Engineer: What is the target, and where is the site? Here are the sequences.
Target: MQGDARKGAIEEYAARQSAYARQEERVKTIKGLVKLNFTKEQIIDFLTQNLNLSQQEADNAYNQAMATA
Starting nanobody: EVQLVESGGGLVQPGGSLRLSCAASGGSISDGNVGWFRQAPGKEREFVAAIDIREGITAYADSVKGRFTISADNSKNTAYLQMNSLKPEDTAVYYCAKARDKYRVDWGQGTLVTVSS

In silico complex, binder last:
């Protein structure tokens, strides 16, 4: 474990960048679903069922998507 | 509860076409919005296309606009995704989903589409 500390830090940074990319894609998907009149509840169901978000994480993602232009 | 079964997936060369079907039972396809989603290996499931059958309104992900067409045939209780000009990046498991009510979305089991030379 100690001998892999540098490798672990590189992997952690890569995972953080992937999480940011996933967040941007989630915003685009959520906005698309809103445009098609999917309800907030249906969108939350998608996020929790398919992206393994908690209810709170799904609510946060939805609110973030609605706050951006 | 609506049961959804996808079909029509397969192996196709770049530039080719496939038509996916999503047959519904236990409820009408027209009682809500129907959509197609896809999940490529190592990625999250993403939106592809959706249709509001009663209003006749469709929407598409930017990556598929002009190439994919969503439609429905109420007499067959089935939604379709016509996929033209397929690219390797379209390789994914494709899922149909139907809004059951304002809280629930039903999902199919998925059909695999592979676009490769």
């Amino acid at each position: 474990m100690q001998g892999d500390a540098r490798k672990g830090a590189i992997e952690e940074y890569a995972a953080r960048q992937s999480a940011y990319a996933r967040q941007e894609e989630r915003v685009k998907t959520i906005k698309g679903l809103v445009k098609l009149n999917f309800t907030k509840e249906q969108i939350i169901d998608f996020l929790t069922q398919n992206l393994n978000l908690s209810q709170q994480e799904a609510d946060n993602a939805y609110n973030q998507a609605m706050a951006t232009a | 509860e609506v049961q959804l079964v996808e079909s029509g997936g397969g192996l196709v060369q770049p530039g080719g076409s496939l038509r996916l079907s999503c047959a519904a039972s236990g409820g009408s396809i027209s009682d809500g919005n129907v959509g197609w989603f896809r999940q490529a290996p190592g990625k999250e499931r993403e939106f592809v296309a959706a249709i509001d059958i009663r209003e006749g309104i469709t929407a598409y992900a930017d990556s598929v606009k002009g190439r994919f067409t969503i439609s429905a045939d109420n007499s067959k209780n089935t939604a379709y995704l016509q996929m033209n000009s397929l690219k390797p990046e379209d390789t994914a498991v494709y899922y149909c989903a139907k809004a059951r009510d304002k809280y629930r979305v039903d999902w199919g089991q998925g059909t695999l589409v592979t676009v490769s030379s």

Analyst: It is the regulatory protein RecX from Ligilactobacillus agilis, or possibly one domain of it. The site spans helical residues from R22 to L36, the loop N37, F38 and T39, and more helical residues from E41 to L51. Nanobody numbering is sequential along the chain. All structures and binding outcomes here are computed, not measured.

Engineer: The starting binder has no reliable pose, so no contacts can be assigned. How does A50I/A59Q/Y103F, in CDR2 and CDR3, change predicted binding?

Analyst: It erodes it. The mutant has no reliable pose either, so contacts offer no explanation. The start remains the parent sequence, the best so far and the base for the next swap.

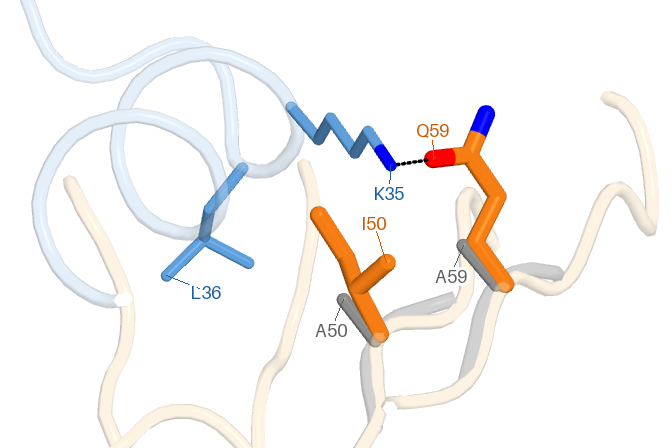
A50I/A59Q near target K35 and L36, with the old binder laid onto the new pose, old side chains gray, new ones orange and target residues blue. Each close-up shows one of several predicted models, with close polar atoms joined by dashes; the text counts only contacts that most of the models share.

Engineer: CDR3's A99 likewise has no known partner. A99Y would impair recognition of the target. True?

Analyst: True, as predicted. The placement is still uncertain, so it is unclear why the large aromatic ring fares worse. A99 stays.

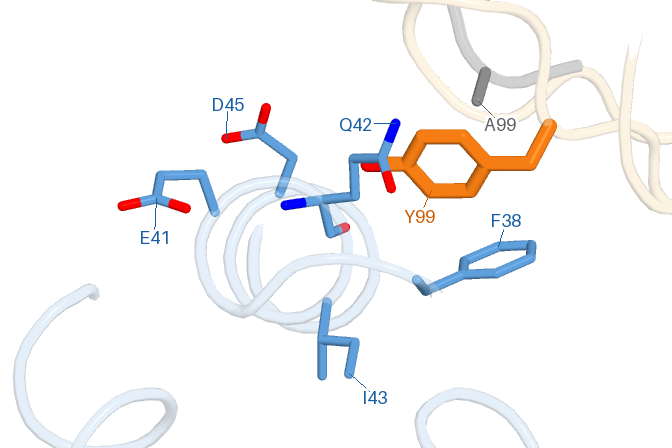
A99Y with target F38, E41, Q42, I43 and D45.

Engineer: Is predicted binding worse or better with A99P/V105L, at two CDR3 positions without assigned contacts?

Analyst: Better, and a credible pose appears. P99 and L105 both rest against target F38 and Q42, and the L105 backbone hydrogen-bonds to target D45. Proline may stiffen the loop while leucine reaches further over the aromatic ring, though their effects cannot be separated. This becomes the parent sequence.

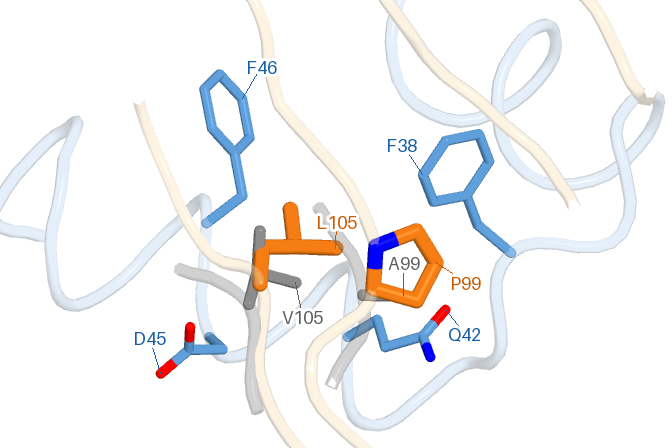
A99P/V105L with target F38, Q42, D45 and F46.

Engineer: Binder Y103 lies against target E41, and L105 has the contacts just described. Is Y103N/L105A expected to keep, gain or lose binding?

Analyst: To lose a great deal, along with any dependable pose. Alanine probably covers too little of target F38, but the asparagine could also contribute. Both swaps are dropped.

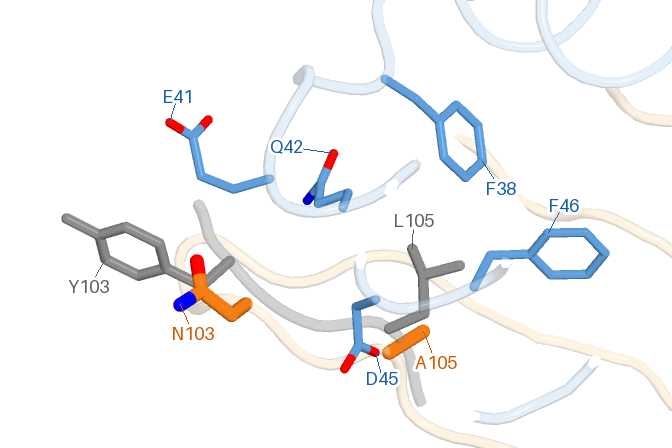
Y103N/L105A with target F38, E41, Q42, D45 and F46.

Engineer: CDR2's A50 touches target L36. What does A50E do to predicted binding?

Analyst: It erodes it severely, and the pose becomes unreliable. A longer, charged side chain probably fits poorly against leucine, which cannot replace the water a buried carboxylate gives up. A50 stays.

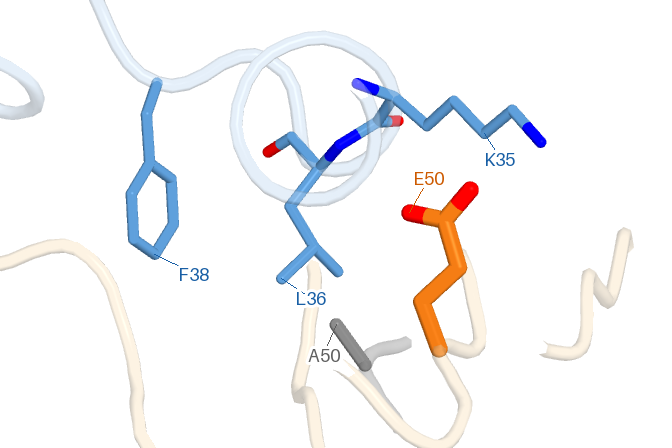
A50E with target K35, L36 and F38.

Engineer: CDR1's N33 hydrogen-bonds to the target's L36 backbone and contacts F38. CDR2's D52 hydrogen-bonds to target N37. N33L/D52T would impair recognition. True?

Analyst: True, by the prediction. L33 still meets F38, but both hydrogen bonds go. Binder I57 loses target L36, P99 loses F38, and framework F47 shifts from target L33 to L36. The pair seems to unsettle the fit around the target loop, and neither swap is kept.

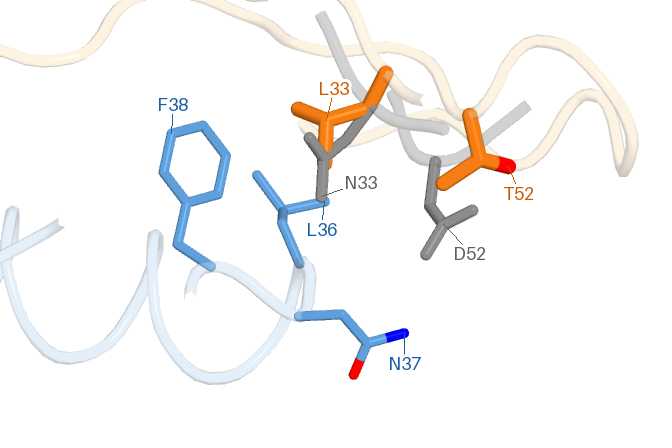
N33L/D52T with target L36, N37 and F38.

Engineer: N33 retains those contacts, and the backbone of CDR3's K102 hydrogen-bonds to target T39. Is predicted binding worse or better with N33D/K102H?

Analyst: Much worse, with no trustworthy pose. Aspartate cannot donate a hydrogen bond as asparagine does, and it would put charge beside target F38. That may be the cause, though histidine's part is unknown. The parent sequence stands.

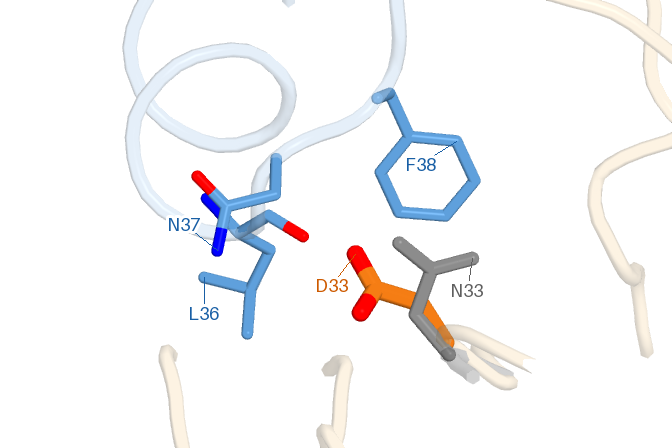
N33D with target L36, N37 and F38, the mutant laid onto the earlier design's pose.

Engineer: N33 sits at target L36 and F38, CDR2's I51 just grazes L36, and Y103 meets E41. What is expected of N33Y/I51S/Y103H?

Analyst: A large loss of binding, and no settled pose. Tyrosine may crowd the target loop, and serine may weaken the nanobody's own packing. No single swap can be blamed, and all are discarded.

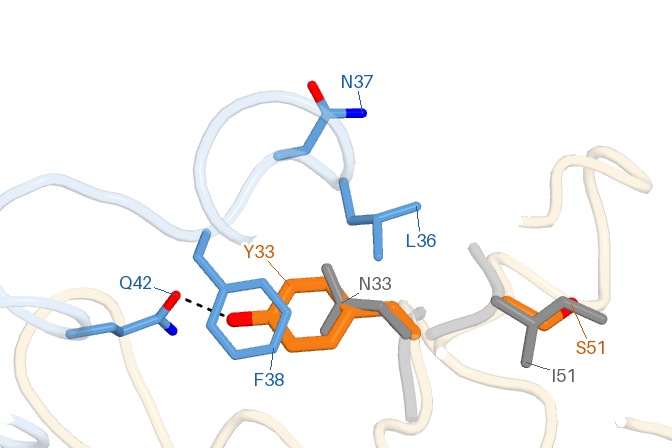
N33Y/I51S with target L36, N37, F38 and Q42.

Engineer: How does Y103S alone, at the contact with target E41, change predicted binding?

Analyst: It leaves it about as is. Serine still touches E41, which suggests the aromatic ring adds little there. With no gain, the parent sequence keeps Y103.

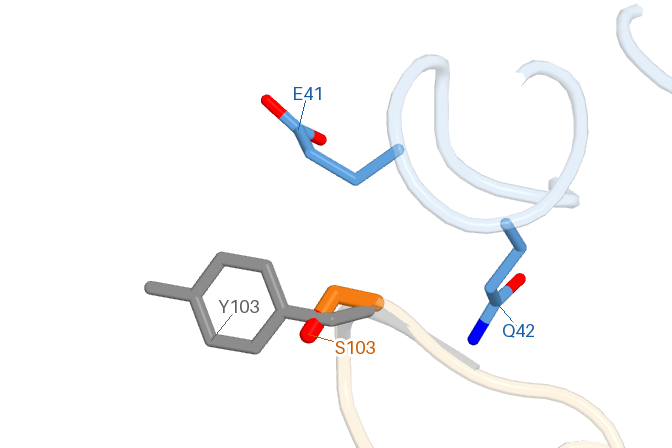
Y103S with target E41 and Q42.

Engineer: N33P replaces the side chain that bonds to the target's L36 backbone and touches F38. It would impair recognition. True?

Analyst: Not true; recognition is predicted to improve. P33 keeps the F38 contact, although the bond to L36 disappears, as does the one from binder D52 to target N37. A compact, rigid ring may suit F38 and steady CDR1 enough to outweigh both losses. P33 is carried forward.

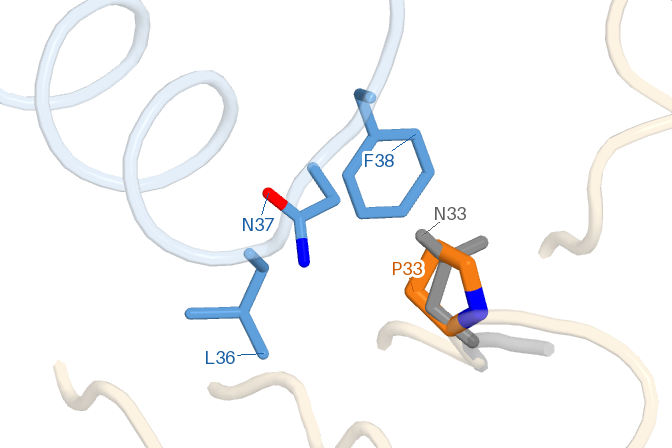
N33P with target L36, N37 and F38.

Engineer: In CDR3, the D101 backbone hydrogen-bonds to target Q42, and Y103 still meets E41. Is predicted binding worse or better with D101S/Y103R?

Analyst: Far worse. Both contacts survive, but binder R104 loses its packing against target D45, and framework W107 its hydrogen bond to target N50. Arginine beside glutamate looks attractive, yet making CDR3 more positive in this way may shift the loop. The parent sequence is unchanged.

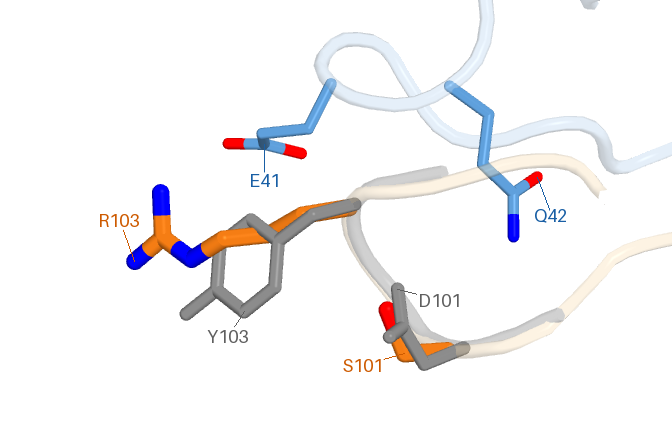
D101S/Y103R with target E41 and Q42.

Engineer: CDR1's S28 has no stable partner, and CDR2's A59 sits against target L36. Should S28A/A59G keep, gain or lose binding?

Analyst: It is likely to gain. A28 makes no stable contact and G59 only brushes L36, but binder F47 now reaches L36 and D52 regains its bond to target N37. Removing a methyl group may let the target settle closer, though S28A could matter too. Both enter the parent sequence.

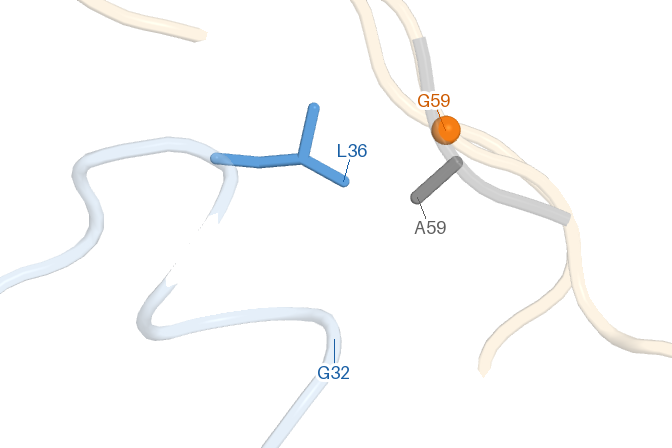
A59G with target G32 and L36.

Engineer: CDR2's I57 contacts target L36, beside that light touch from G59. How does I57W/G59L change predicted binding?

Analyst: It erodes it sharply, leaving no credible pose. Two larger side chains probably overfill the space around L36, so hydrophobicity alone seems insufficient. I57 and G59 stay.

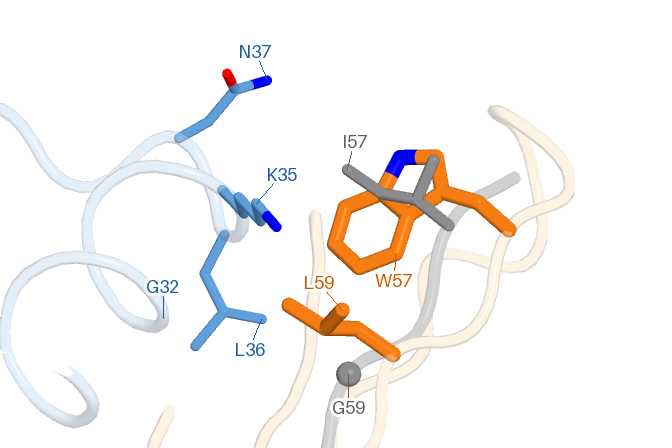
I57W/G59L with target G32, K35, L36 and N37.

Engineer: CDR2's G56 makes no lasting contact, and K102 bonds to target T39 through its backbone. G56D/K102E would impair recognition. True?

Analyst: Not true; predicted recognition holds about steady. D56 finds no partner, and E102 keeps the bond. A backbone contact can plausibly survive a reversal of side-chain charge. The pair is not adopted.

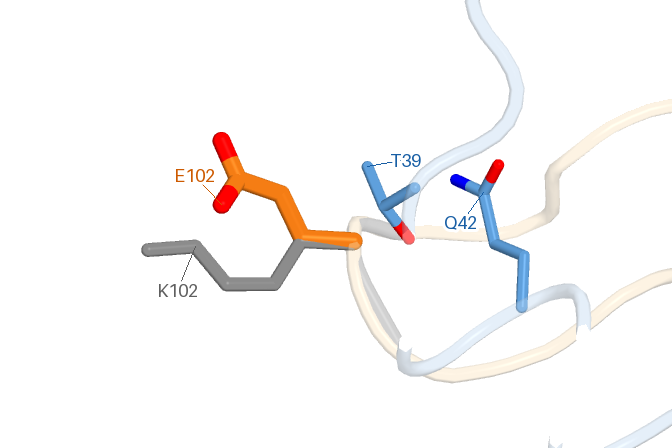
K102E with target T39 and Q42.

Engineer: Binder P33 now nestles against target N37 and F38. Is predicted binding worse or better with P33F?

Analyst: Much worse. F33 touches F38 and Q42 but leaves N37, while binder P99 loses Q42. The larger ring seems to intrude on CDR3's space, and proline's rigidity is gone. P33 stays.

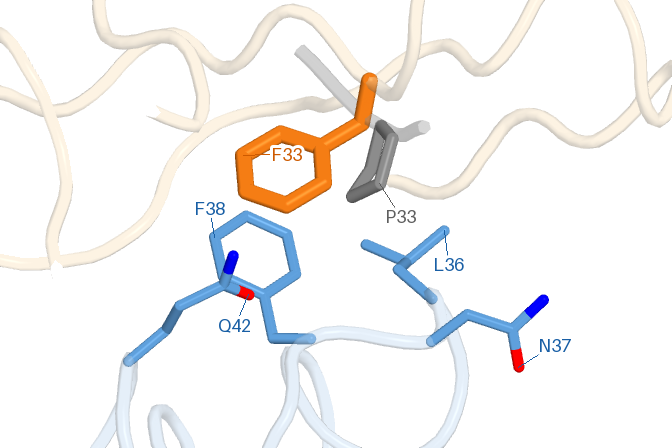
P33F with target L36, N37, F38 and Q42.

Engineer: Neither CDR1's G32 nor CDR2's I53 steadily touches the target, and K102 has its backbone bond to T39. What is expected of G32S/I53Q/K102E?

Analyst: A gain in binding. S32 and Q53 make no steady contacts. E102 keeps the T39 bond but sits near the like charge of target E41, and binder F47 loses target L36. These contacts do not explain the gain. All three swaps are kept.

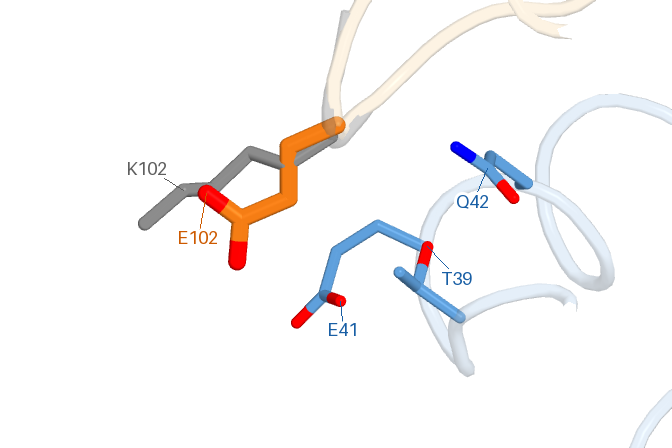
K102E with target T39, E41 and Q42.

Engineer: Which design is best overall?

Analyst: That last mutant, which carries S28A/G32S/N33P/I53Q/A59G/A99P/K102E/V105L relative to the start. Its predicted binding is far better, and its modelled interface is confident.
Final sequence: EVQLVESGGGLVQPGGSLRLSCAASGGAISDSPVGWFRQAPGKEREFVAAIDQREGITGYADSVKGRFTISADNSKNTAYLQMNSLKPEDTAVYYCAKPRDEYRLDWGQGTLVTVSS

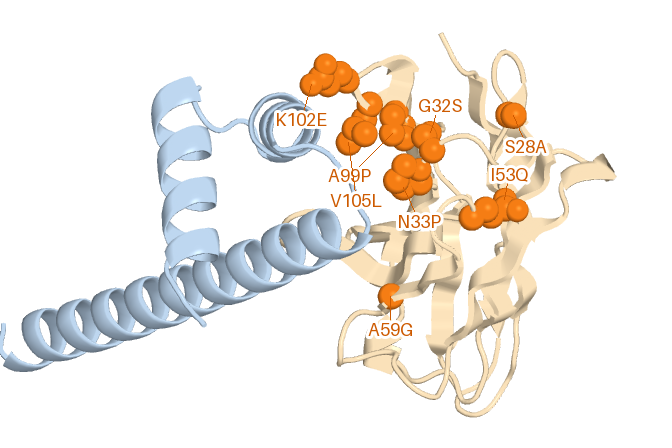
The whole final complex, with the target pale blue, the binder pale orange and side chains that differ from the start as orange spheres.

Engineer: What does this target want from a binder?

Analyst: The predictions favor compact, nonpolar cover for target F38, supplied by binder P33, P99 and L105. Around target L36 they favor small A50 and G59 beside aliphatic I57, with D52 hydrogen-bonding to neighboring N37. The backbone at binder 101, 102 and 105 bonds to target Q42, T39 and D45 respectively, so CDR3's shape probably matters. Position 102 accepts lysine or glutamate, and 103 tyrosine or serine.

The framework also carries the modelled interface, though no swap tests it. Binder F37, R45 and W107 cover target F46, and W107 also bonds to N50. Binder F37 and F47 meet target L33, and binder E44 forms a salt bridge with target R26.

The predictions most clearly disfavor glutamate at binder 50 and phenylalanine at 33. On the weaker evidence of combined swaps, they also argue against enlarging 57 and 59, shrinking 105, and pairing serine at 101 with arginine at 103.